Mutational analysis of a nanobody against a DUF1428 protein

The target was a DUF1428 domain-containing protein from Alphaproteobacteria, and the sequence used may represent a single domain of it.

Target sequence: MAFIDITVIPVRTADKAAYLEHSTLTTALFKAHGAVSVTETWGADVPEGKLTDFRRAVALQEGETVAVGWITWPDRATRDAGWEALMQDERMADVAPPFDGKRMIYGGFDLLSEV

Starting nanobody (VHH): QVQLVESGGGLVQAGGSLRLSCAASGAISSIYAMTWFRQAPGKEREFVAAVNMRFGFTTYLPSVKGRFTISRDNAKNTVYLQMSSLKPEDTAVYYCGGSKGNLSDDPGDIDYWGQGTQVTVSS

The site combined strand residues Thr7 and Tyr106, helical residues Arg79, Trp83, Gly101 and Lys102, and loop residues such as Pro97 and Met104. The nanobody reached it with all three complementarity-determining regions (CDRs). Numbering is sequential along each chain and follows no antibody scheme.

All structures and outcomes were computed, by comparing predicted interfaces, and none was measured. Each candidate was made from, and judged against, the best design so far, called the template. Mutations always refer to the nanobody.

(1) The CDR2 mutation p.Phe55Asp was predicted to destabilize the complex. In the template, Phe55 lay against target Thr7, Trp83, Met104 and Tyr106, a largely nonpolar patch. The candidate could not be placed reliably, so its contacts were unknown. A short, charged side chain would probably cover this patch poorly and pay a penalty for shedding its water. Phe55 was retained.

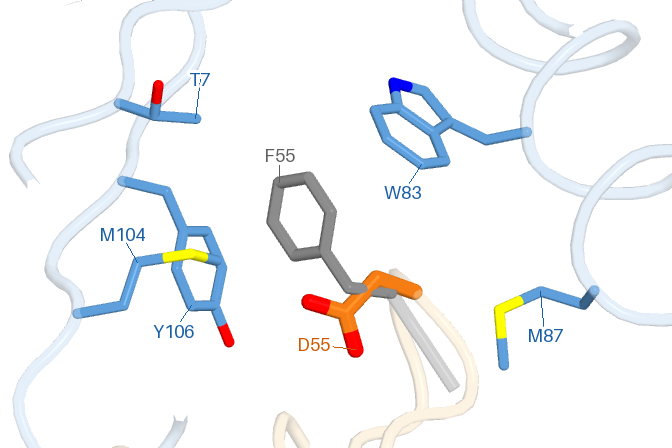
The p.Phe55Asp variant laid onto the template's pose, with the old side chain in gray, the new one in orange, and target Thr7, Trp83, Met104 and Tyr106 in blue. Only one of the repeated predictions is pictured each time, with dashes for its possible hydrogen bonds; only those that persist from model to model count as bonds in the text.

(2) With p.Tyr32Leu + p.Phe55His, the nanobody was less likely to bind, by the model. Tyr32 in CDR1 and Phe55 had both rested on target Tyr106, and the candidate found no dependable binding orientation. Leucine lacks an aromatic ring, while histidine is smaller and more polar than phenylalanine. Either change could have been responsible, and neither was kept.

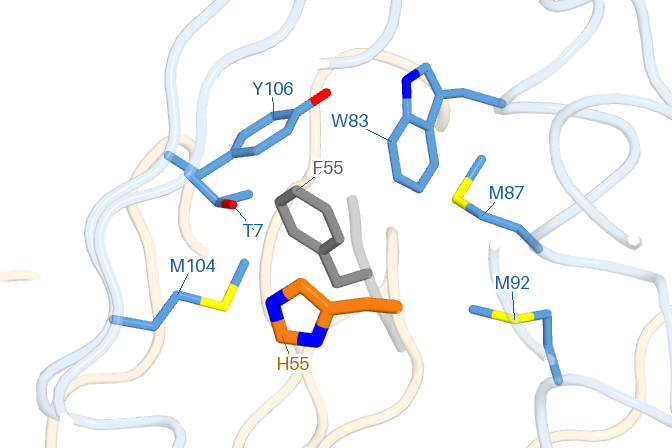
The p.Phe55His mutation with target Thr7, Trp83, Met104 and Tyr106.

(3) In CDR2, p.Gly56Asn was expected to enhance affinity. Glycine had made no consistent contact, whereas asparagine hydrogen-bonded to the backbone of target Ala93 and Val95 and lay against Ala93. An amide can both donate and accept hydrogen bonds, which suits exposed main chain. This gain apparently outweighed the loss of binder Phe57's contact with target Phe99 and of binder Asp105's salt bridge to target Lys102. The candidate became the template.

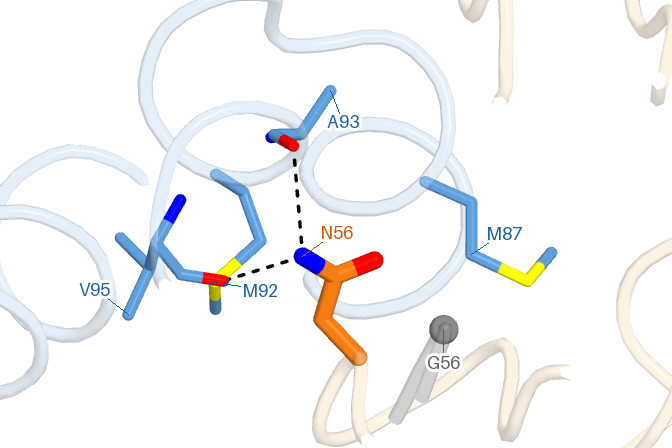
The p.Gly56Asn mutation with target Met87, Met92, Ala93 and Val95.

(4) Predicted affinity was essentially unchanged by p.Phe57Tyr, also in CDR2. Phenylalanine had contacted target Gly101 and Met104; tyrosine kept Gly101 but exchanged Met104 for Pro97 and Phe99. The shared six-membered ring seemed to serve equally well in either arrangement, and the template stood.

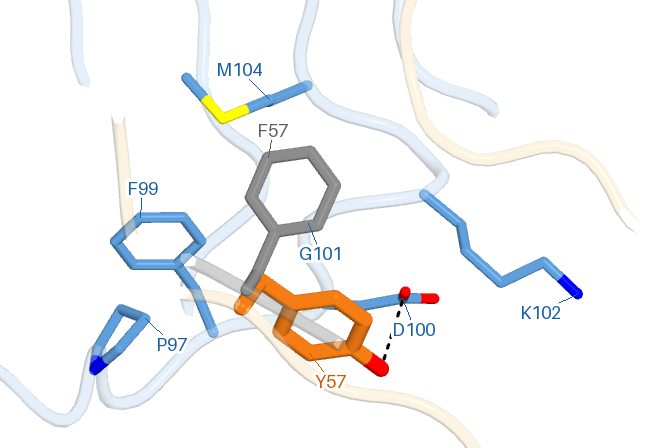
The p.Phe57Tyr mutation with target Pro97, Phe99, Gly101 and Met104.

(5) The modelled interface deteriorated with p.Phe57Asp. Aspartate touched target Pro97 and Gly101 and hydrogen-bonded to the Gly101 backbone, but it gave up Met104 and brought a negative charge close to target Asp100. Elsewhere, binder Met53 and Asn74 gained contacts with target Met87 and Asp89, respectively, while binder Asn56 no longer packed against target Ala93. Repulsion and the missing ring probably cost more than the new contacts returned, and the mutation was discarded.

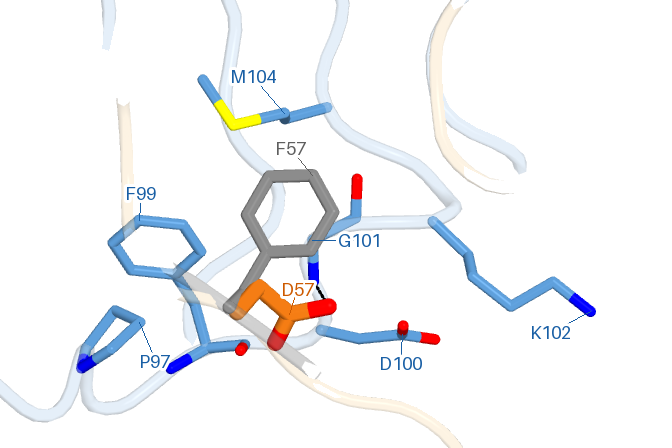
The p.Phe57Asp mutation with target Pro97, Asp100, Gly101 and Met104.

(6) Introducing p.Asn56Tyr was expected to reduce affinity. The amide that had bonded to the backbone of target Ala93 and Val95 was gone, and no convincing complex emerged. A bulky phenol presumably could not reproduce those short-range bonds, so Asn56 stayed.

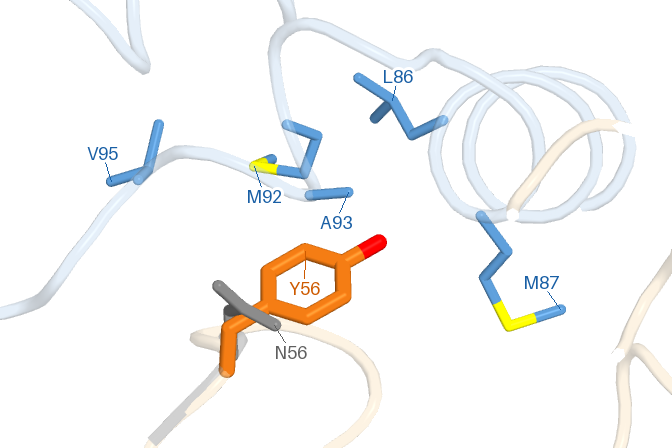
The p.Asn56Tyr variant laid onto the template's pose, with target Met87, Met92, Ala93 and Val95.

(7) The CDR2 mutation p.Thr59Gln left the modelled interface about as good as before. Threonine and glutamine both lay against target Lys102. Lengthening a neutral polar side chain added no new kind of interaction, and the change was not adopted.

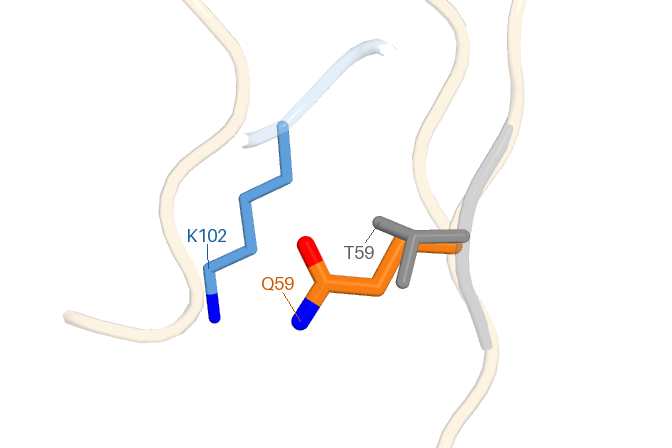
The p.Thr59Gln mutation with target Lys102.

(8) Together, the CDR3 mutations p.Gly101Phe + p.Asn102Leu were predicted to stabilize the complex. Binder Gly101 had only grazed target Tyr106, and its replacement had no persistent partner. Binder Leu102 kept the asparagine's contact with Tyr106 but lost its hydrogen bond to the target Met104 backbone. Framework Asn74 also came to rest on target Asp89. Leucine may have suited the aromatic surface, or phenylalanine may have restrained the loop, but the contacts did not settle which mattered. Both mutations entered the template.

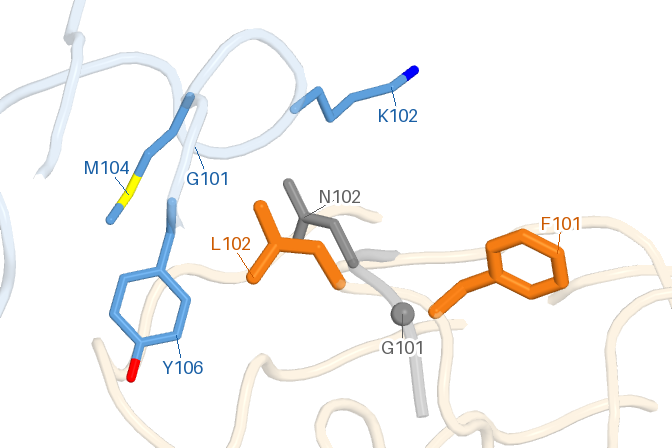
The p.Gly101Phe + p.Asn102Leu mutations with target Gly101, Lys102, Met104 and Tyr106.

(9) Predicted affinity was lower for p.Phe57Leu. Leucine preserved the contacts with target Gly101 and Met104 and added Pro97 and Phe99. In addition, binder Arg72 hydrogen-bonded to the target Met87 backbone, and binder Leu103 reached target Gly101. These gains did not explain the decline, although a flat ring may simply have fitted better than a branched chain. Phe57 remained.

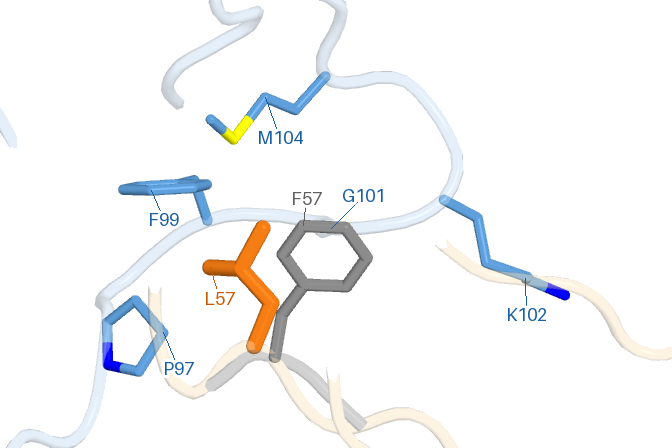
The p.Phe57Leu mutation with target Pro97, Phe99, Gly101 and Met104.

(10) By the model, p.Thr59Tyr made the nanobody neither more nor less likely to bind. Threonine only brushed target Lys102 in this template. Tyrosine lay against target Gly101 and Lys102 and hydrogen-bonded to their backbone and to Asp100. The richer network brought no net benefit, perhaps because exposed polar groups bond about as well to water. The template was unchanged.

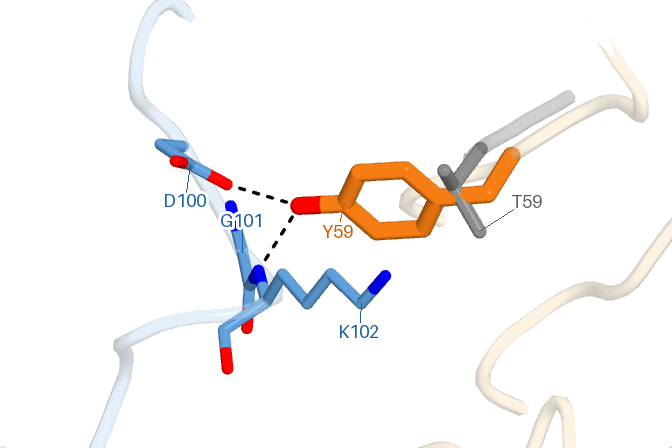
The p.Thr59Tyr mutation with target Asp100, Gly101 and Lys102.

(11) The pair p.Tyr32Val + p.Leu103Ile was predicted to destabilize the complex severely. Binder Tyr32 had contacted target Tyr106, and Leu103 in CDR3 had contacted target Lys102; the candidate had no trustworthy placement. Both replacements branch at the beta carbon, which restricts the backbone, and valine also removes a ring. Their effects could not be separated, and both were dropped.

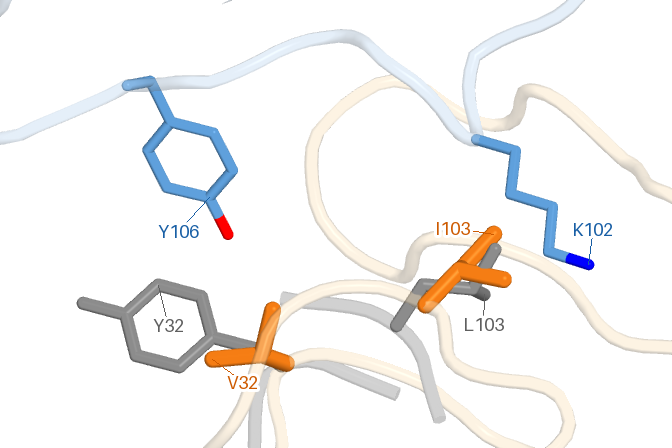
The p.Tyr32Val + p.Leu103Ile mutations with target Lys102 and Tyr106.

(12) The modelled interface improved with p.Met53Leu in CDR2. Methionine had made only marginal contact with target Met87, whereas leucine packed against it, and binder Ile28 in CDR1 now did so too. Leucine is similarly hydrophobic but less flexible, and probably offered this helical residue a better-defined surface. The mutation was carried forward.

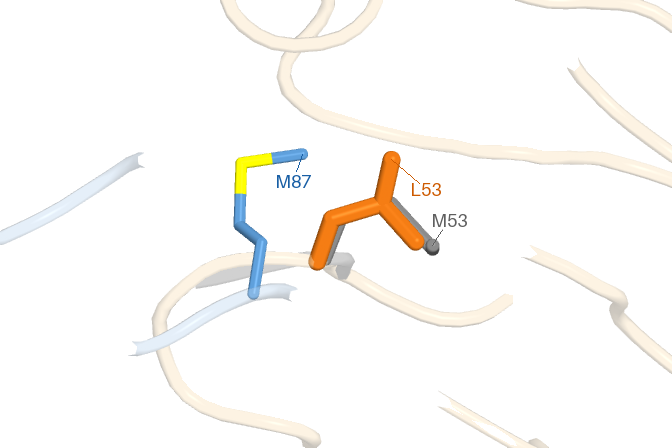
The p.Met53Leu mutation with target Met87.

(13) For p.Thr59Asp, predicted affinity was higher. The threonine's glancing contact with target Lys102 gave way to packing and a salt bridge. Since neutral glutamine and tyrosine had made little difference here, the complementary charge was the likely cause. Aspartate had fared differently at position 57, where it displaced a ring and approached a like charge. This candidate became the template.

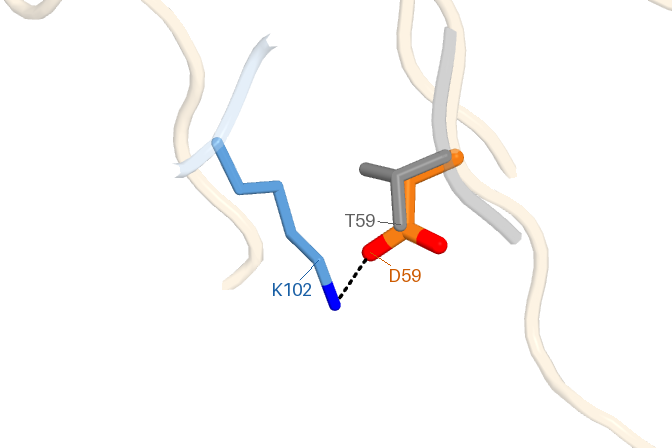
The p.Thr59Asp mutation with target Lys102.

(14) The nanobody carrying p.Tyr32Gln was less likely to bind, by the model. Tyrosine had rested on target Tyr106, but glutamine made no lasting contact with the target. A flexible amide appeared to be a poor substitute for the broad ring, and Tyr32 was kept.

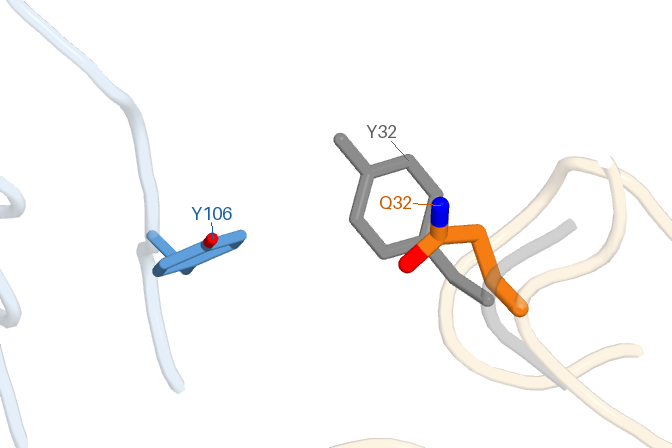
The p.Tyr32Gln mutation with target Tyr106.

(15) Enlarging the ring through p.Phe57Trp was expected to reduce affinity. Tryptophan kept target Gly101, bonded to its backbone and reached Lys102, but it lost Met104. The hydrogen bond to target Tyr106 also passed from binder Arg54 to Asn52. Because tyrosine had lost Met104 without penalty, the indole's size or shape was the more plausible cause. The candidate was set aside.

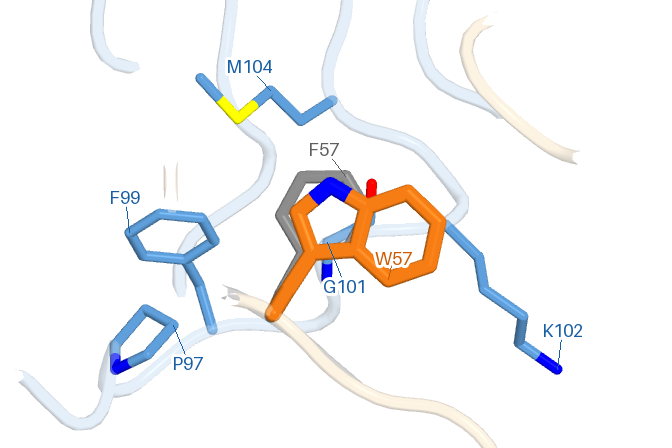
The p.Phe57Trp mutation with target Gly101, Lys102 and Met104.

(16) With p.Ile28Tyr + p.Phe57Lys, the modelled interface deteriorated sharply. In the template, Ile28 lightly touched target Met87, and Phe57 lay on target Gly101 and Met104. The candidate's orientation was too uncertain to assign contacts. Loss of the ring at position 57 was consistent with earlier declines, but the added bulk at position 28 could also have contributed. Neither mutation was retained.

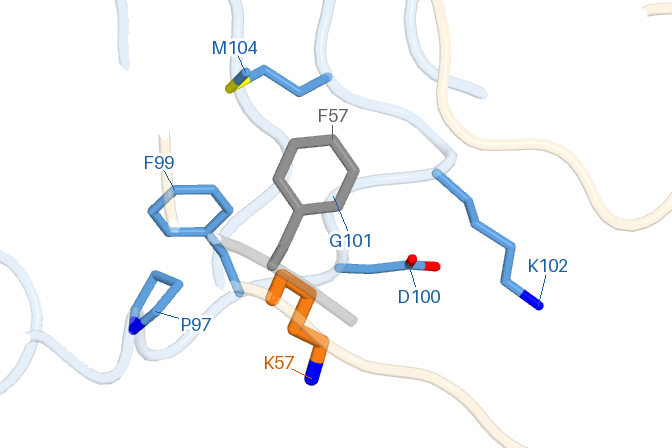
The p.Phe57Lys mutation with target Pro97, Asp100, Gly101, Lys102 and Met104.

(17) On its own, p.Tyr32Leu gave a lower predicted affinity. Like glutamine, leucine failed to maintain the contact with target Tyr106. Hydrophobicity alone thus seemed insufficient, suggesting that the position needed tyrosine's reach or aromatic face. The template was kept.

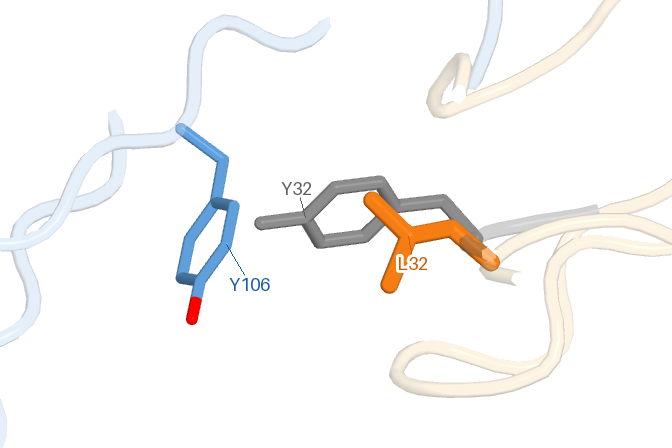
The p.Tyr32Leu mutation with target Tyr106.

The best design was candidate 13, which carried p.Met53Leu + p.Gly56Asn + p.Thr59Asp + p.Gly101Phe + p.Asn102Leu. It was far more likely to bind than the starting nanobody, by the model, although confidence in its interface was only moderate.

Final sequence: QVQLVESGGGLVQAGGSLRLSCAASGAISSIYAMTWFRQAPGKEREFVAAVNLRFNFTDYLPSVKGRFTISRDNAKNTVYLQMSSLKPEDTAVYYCGGSKFLLSDDPGDIDYWGQGTQVTVSS

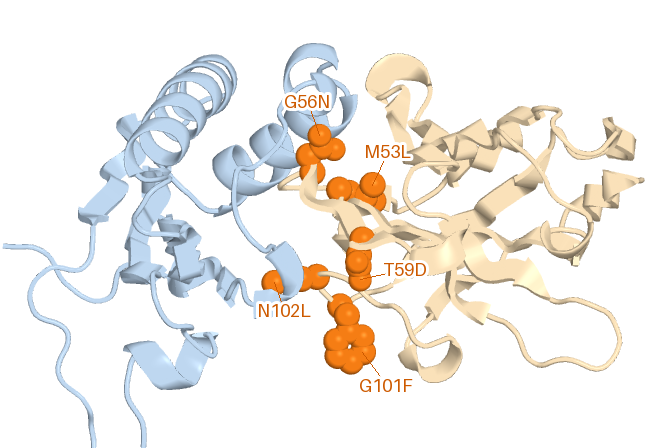
The whole final complex, with the target in pale blue, the nanobody in pale orange and the side chains that differ from the start as orange spheres.

In this complex, binder Ser29 also hydrogen-bonded to target Glu84, and framework Asn74 and Ala75 engaged the target stretch from Met87 to Glu90. Like charges remained close between binder Arg54 and target Arg79, and between binder Asp73 and target Glu90; relieving them was not tested.

Overall, the predictions favored an interface carried mainly by CDR2 and built around aromatic side chains: Phe55 on the patch containing target Trp83 and Met104, phenylalanine or tyrosine at position 57 beside target Gly101, and Tyr32 on target Tyr106. Around these, they favored leucine at position 53 against target Met87, a small amide at 56 for the backbone of target Ala93 and Val95, and a negative charge at 59 opposite target Lys102. Binder Phe101 and Leu102 were supported only as a pair. The changes to avoid, by the model, were aspartate at 55 or 57, leucine or tryptophan at 57, a bulky ring at 56, and loss of the ring at 32. Additional contacts alone did not ensure higher predicted affinity; side chains matched in shape and charge to the opposing surface were the better guide.